# Fitting a helical minibinder to an EF-hand protein

A broad, greasy surface bordered by charged residues poses a double problem: a binder must cover the nonpolar side chains while leaving polar groups with water or a partner. The target here, an EF-hand domain-containing protein from Actinomycetes, presents such a site to a 70-residue, three-helix minibinder. All complexes are computer models, and all outcomes are predictions drawn from them rather than measurements.

Target sequence: MTGLQDRKYGRWFKGADIDGDGFITRRDVLLMSERYITARGLPPDSEGARLLAGQMDGFWTNVIAPMDQDGDGRVDLREMTDGFKRALGDAAQYARQIGPVADCFFDLVDLNGDGKIDLSEFRLMFDAVAAVPGGDSAEVFAALDLDGSGGLDRGEFHQAILEFFYGDDPDAAANHLFGRIDV

Starting binder: MSEDEKLSLIIEILEEQLKQFLENIGFSPEEISEFAEKFRKILEKRKSEDEQFFSFLLFFLNVFQAIFSQ

This is the structural model for those sequences.
Amino acid sequence: MTGLQDRKYGRWFKGADIDGDGFITRRDVLLMSERYITARGLPPDSEGARLLAGQMDGFWTNVIAPMDQDGDGRVDLREMTDGFKRALGDAAQYARQIGPVADCFFDLVDLNGDGKIDLSEFRLMFDAVAAVPGGDSAEVFAALDLDGSGGLDRGEFHQAILEFFYGDDPDAAANHLFGRIDV
Amino acid sequence: MSEDEKLSLIIEILEEQLKQFLENIGFSPEEISEFAEKFRKILEKRKSEDEQFFSFLLFFLNVFQAIFSQ
Repeated sequence: MTGLQDRKYGRWFKGADIDGDGFITRRDVLLMSERYITARGLPPDSEGARLLAGQMDGFWTNVIAPMDQDGDGRVDLREMTDGFKRALGDAAQYARQIGPVADCFFDLVDLNGDGKIDLSEFRLMFDAVAAVPGGDSAEVFAALDLDGSGGLDRGEFHQAILEFFYGDDPDAAANHLFGRIDV
Repeated sequence: MSEDEKLSLIIEILEEQLKQFLENIGFSPEEISEFAEKFRKILEKRKSEDEQFFSFLLFFLNVFQAIFSQ
């Protein structure tokens, strides 16, 4: 694992490690649903609350827990990084599990629905996500728009996602897709 | 709960997650409403997706909120 990948995945790991103890556990995953159960006002003993808890328990069992290589019931940064690399590097697994999520976000950002994300659409979402005033989302967009078409198509968007999560090139524009990262 | 009712609840939760994320990164109420409506329509079209698709969305939105609400 490189220093660049440590920083990229460490950011994601910190977001999932709700209690900050250096591990992602079943409890952390279930807490994600509990927060929304509470915010939605669902009674904790309702069928709806049990459904949401079951949904996230299934996610733990089928996706996160298999990353636990030493079997201690916890997933650390290295295990999560290795697990996501395996998922992203397997074309069939990517197309089944990650690709549809990426497509969902692509469709959300493509405001006019023409199958391309133009600069104004990109900036609306990614300037805000960058969390850095005066960030270089236009520079990132231009670098990701490799054929100079003035828009990111679905394939280019998928490649940017793959480069962010799997790539190890410190000069790649996609490293900054979700905000500035020191390289 | 029927499968349709289950999916409707999950879509409502994802919509609320997106609203909170957009609010935390500074979107206006009008922008939040527009994106949330679009997101709900996108999810309605994808009701036939694998159960893991919805779990991944729940996971990623929680992580985005934790990362970018600081």

Each variant is built on the current lead, initially the starting binder, and compared with it. Residues belong to the binder unless marked as the target's.

## F56->L

In helix 3, F56->L is predicted to be tolerated, with no gain, so it is not kept. Phenylalanine lies against target F59, V63, Q97 and I98, of which leucine reaches only Q97. Binder F60 picks up target I98, which may compensate.

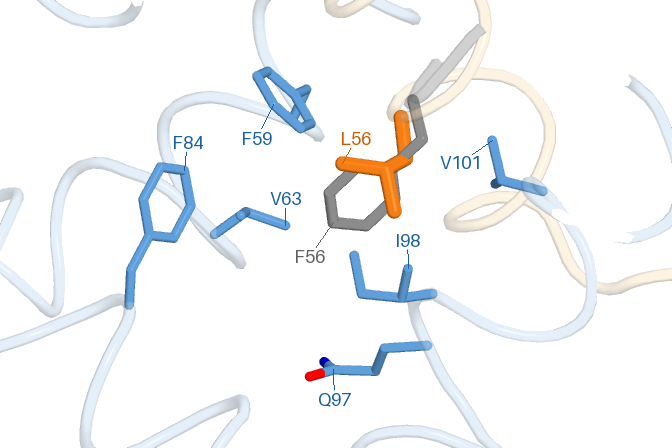
F56->L, with the old side chain gray, the new one orange, and target F59, V63, Q97 and I98 in blue. Here and below, any dashes link polar atoms that lie close in one sampled model; the text goes by what most predictions agree on, which may be fewer bonds.

## F21->Y and F68->M

This pair is predicted to be severely damaging. In the lead, F21 grazes target V129, while F68 meets target R11, V129 and F178. The variant cannot be placed reliably on the target, so contacts cannot say which change is responsible.

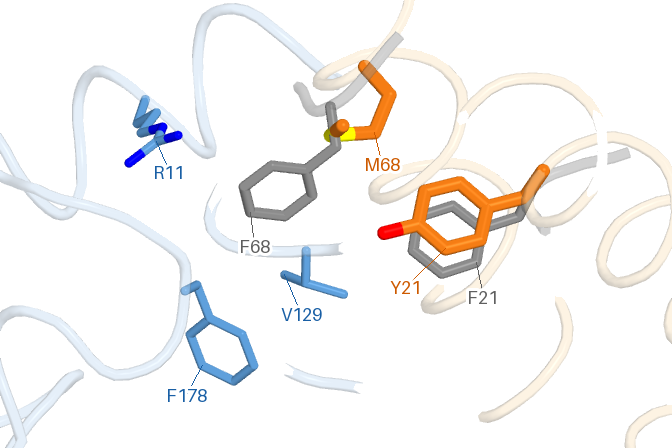
F21->Y and F68->M overlaid on the lead's pose, near target R11, V129 and F178.

## S55->Q

S55->Q, in helix 3, is superior by the score and gives a new lead. Serine's hydrogen bond to target Q55 gives way to packing against that residue, and contact with target F59 remains. Binder E51 also forms a new hydrogen bond to target Q55. The longer side chain may cover this patch better.

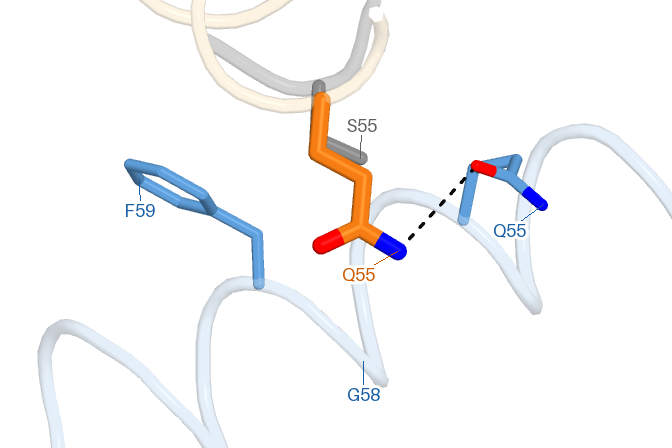
S55->Q beside target Q55, G58 and F59.

## Q55->L

At the same position, Q55->L is inferior by the score, and glutamine stays. Leucine still touches target Q55 and F59, but binder L9, L58 and F59 lose some packing. A polar tip may suit this spot better than a branched hydrocarbon.

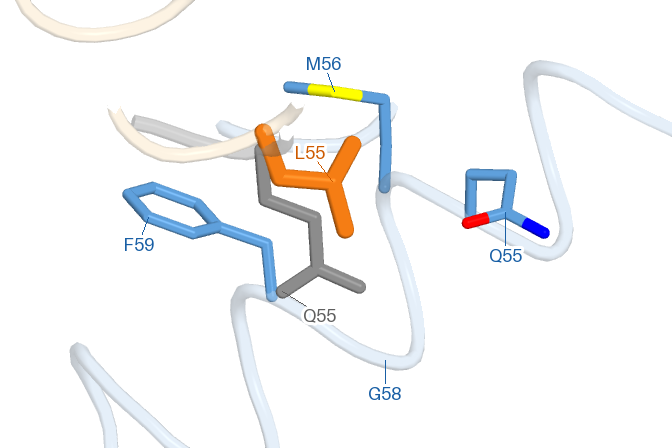
Q55->L beside target Q55, M56 and F59.

## K38->R and E51->M

Together, K38->R and E51->M are predicted to be advantageous, and both are carried forward. In helix 2, lysine hydrogen-bonds to the backbone of target D110; arginine reaches the backbones of target D107, L108, D110 and L111. Its broad guanidinium group is well suited to clustered carbonyls. In helix 3, M51 keeps glutamate's packing against target Q55 without the hydrogen bond. Either change could supply the gain.

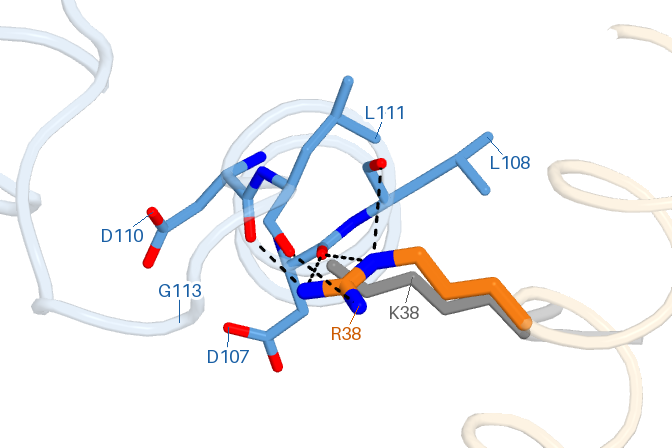
K38->R with target D107, L108, D110 and L111.

## K6->V, E16->Q and F59->N

This combination is far inferior by the score. Valine preserves contact with target L51, but Q16 gives up the salt bridge to target R40. N59 loses target A16 and sets an amide against target M32 and F59. Both the lost charge pair and the polar group in a greasy patch are plausible costs.

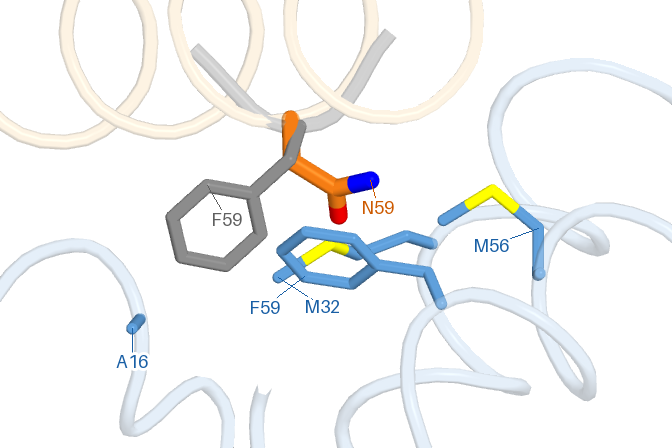
Binder F59->N among target A16, M32, M56 and F59.

## E34->M and A66->R

The score rates E34->M with A66->R superior, and both join the lead. In helix 2, E34 has no lasting partner, whereas methionine rests on target L111. In helix 3, arginine keeps alanine's contact with target G15, hydrogen-bonds to its backbone and reaches target I18. Each extends the interface, so the credit cannot be divided.

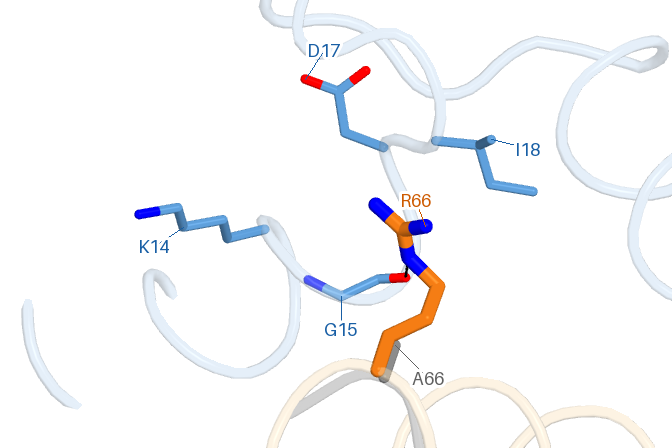
A66->R near target K14, G15, D17 and I18.

## L22->F and I42->D

Combining L22->F with I42->D is predicted to be highly damaging, and no dependable complex emerges. In the lead, L22 in helix 1 touches target M125, and I42 in helix 2 lies on target C104, D107 and L108. Aspartate might repel target D107, or phenylalanine might crowd its neighbours.

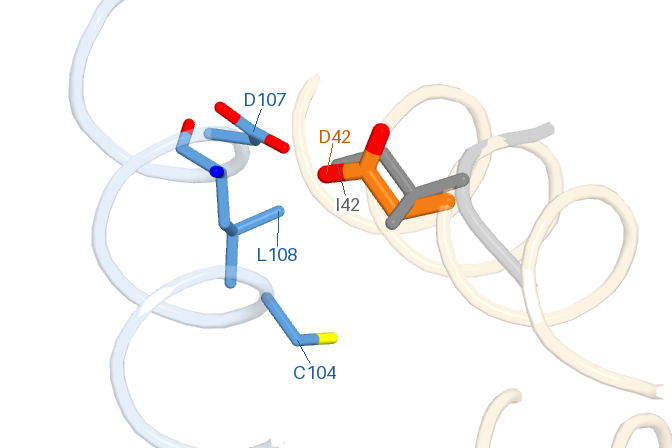
I42->D superimposed on the lead's pose, beside target C104, D107 and L108.

## L22->K and R38->F

The variant carrying L22->K and R38->F is also far inferior by the score. Its placement is uncertain, but phenylalanine cannot supply arginine's hydrogen bonds to the target backbone, and lysine would bring a charge toward nonpolar target M125.

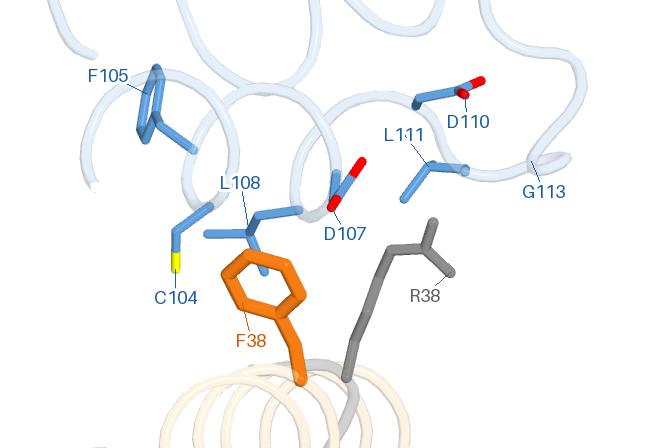
R38->F drawn on the lead's pose, with target D107, L108, D110 and L111.

## M1->K, L9->Q and Q65->R

These changes are predicted to be strongly damaging as a set. In the lead, M1 contacts target E47, L9 meets target G48, and Q65 leans on target R35. Making L9 polar or bringing two arginines together could hurt, though there is no trustworthy pose to check.

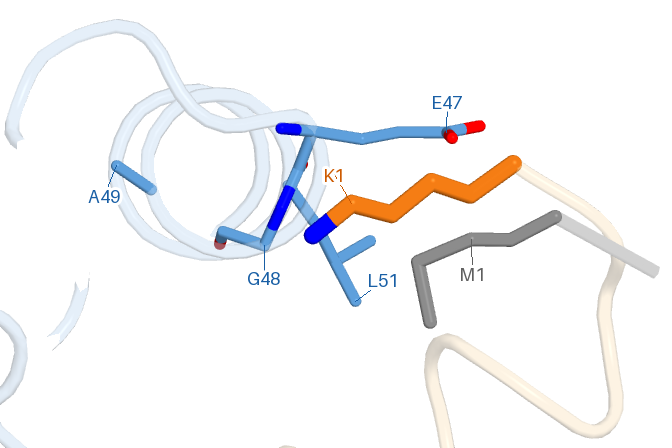
M1->K overlaid on the lead's pose, near target E47, G48 and L51.

## L22->R and L57->A

By the score, L22->R with L57->A is far inferior, and the binder's position is unresolved. L57 only brushes target V101 in the lead, though it may support the binder's own fold. Every replacement tried for L22 accompanies a large loss, suggesting that leucine suits target M125, but none is tested alone.

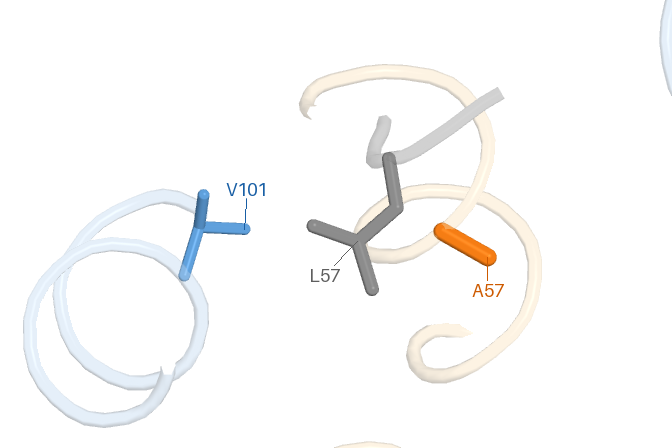
L57->A placed on the lead's pose, next to target V101.

## I42->L and L61->Q

The prediction for I42->L with L61->Q is severe damage, again without a reliable complex. Leucine's different branching could disturb the fit against target C104, D107 and L108. L61 hardly reaches target Y36, so its interface contacts explain little.

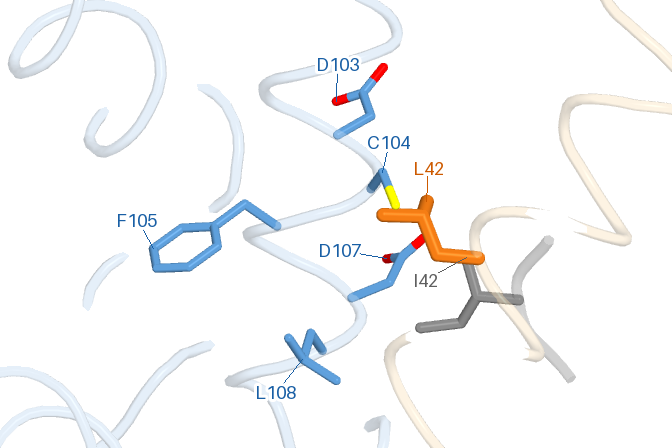
I42->L shown on the lead's pose, with target C104, D107 and L108.

## F53->S and I67->S

Introducing both serines into helix 3 is predicted to be very damaging. F53 covers target P100, V101 and C104, a patch that serine scarcely reaches. S67 gains a hydrogen bond to the backbone of target R11 but loses isoleucine's contact with target W12. The new bond apparently cannot repay the lost nonpolar packing.

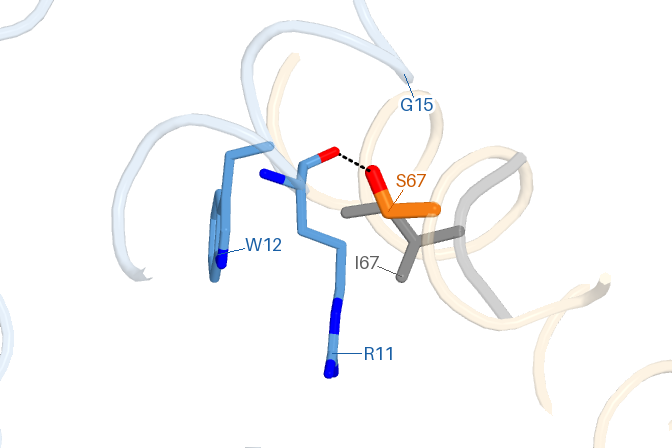
I67->S beside target R11, W12 and G15.

## E16->D and N62->E

E16->D and N62->E are predicted to be tolerated, leaving the current lead unchanged. Aspartate retains the salt bridge to target R40. Position 62 trades hydrogen bonds with target M32 and Y36 for a salt bridge to target R35, which binder Q65 stops touching. Gains and losses may cancel.

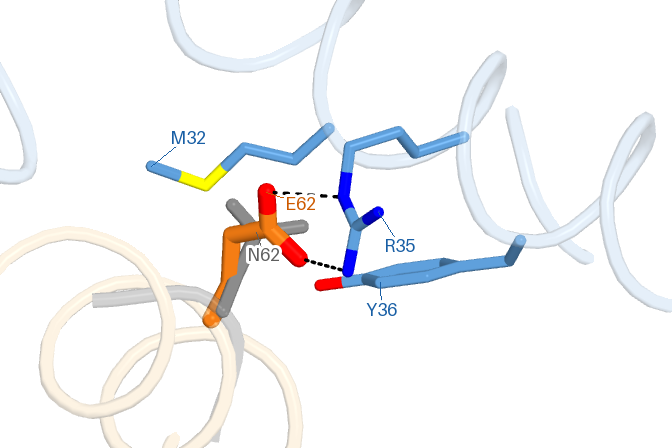
N62->E with target M32, R35 and Y36.

## F27->H, N62->S and Q65->I

This trio is superior by the score and becomes the current lead. In the loop after helix 1, histidine hydrogen-bonds to the backbone of target L124 while giving up phenylalanine's contacts with target M125 and A128. S62 keeps only packing against target M32, and I65 loses target R35 without finding another partner. With so much contact lost, the interface does not readily explain the gain.

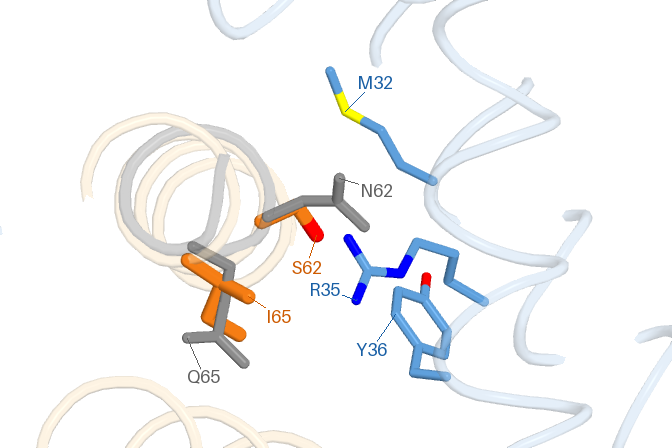
N62->S and Q65->I near target M32, R35 and Y36.

## F53->S

On its own, F53->S is predicted to be damaging and is not adopted. Serine touches target P100 but loses target V101 and C104, suggesting that the ring's bulk matters. The drop is smaller than with I67->S included, although the two variants come from different leads.

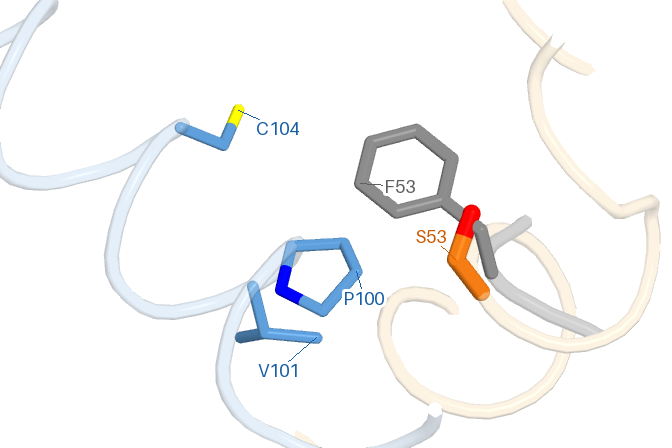
F53->S against target P100, V101 and C104.

## What this target wants from a binder

The best design carries F27->H, E34->M, K38->R, E51->M, S55->Q, N62->S, Q65->I and A66->R. It is far superior to the start by the score, and its interface is modelled with confidence.

Final binder: MSEDEKLSLIIEILEEQLKQFLENIGHSPEEISMFAERFRKILEKRKSEDMQFFQFLLFFLSVFIRIFSQ

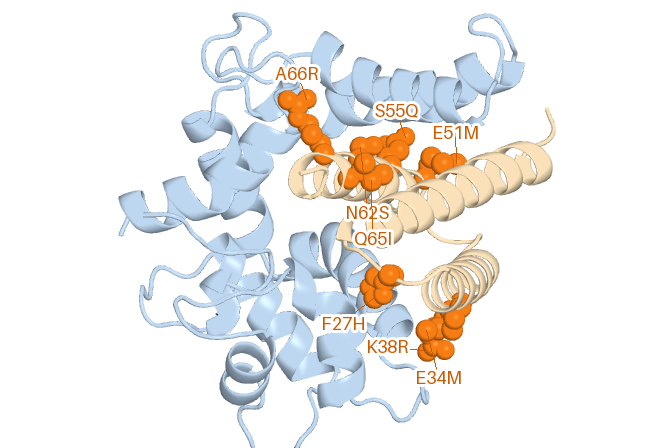
The final complex, with the target pale blue, the binder pale orange, and side chains that differ from the start as orange spheres.

The predictions favor a large nonpolar face on helix 3. The clearest case is F53 against target P100, V101 and C104; support for F59, I67 and F68 comes only from combined changes. Position 56 accepts leucine, while position 55 prefers glutamine to serine or leucine. On the other helices, L22 and I42 appear worth preserving.

Around this face, the favored designs offer hydrogen bonds to the target backbone from H27, R38 and R66, and rest M34 and M51 against target L111 and Q55, though none of these changes is isolated. They also keep an acidic residue at position 16 opposite target R40. Position 62 accommodates several polar side chains.

The models argue against shrinking the large hydrophobic residues to small polar ones, bringing charges onto greasy patches, or removing the hydrogen-bond donor at position 38.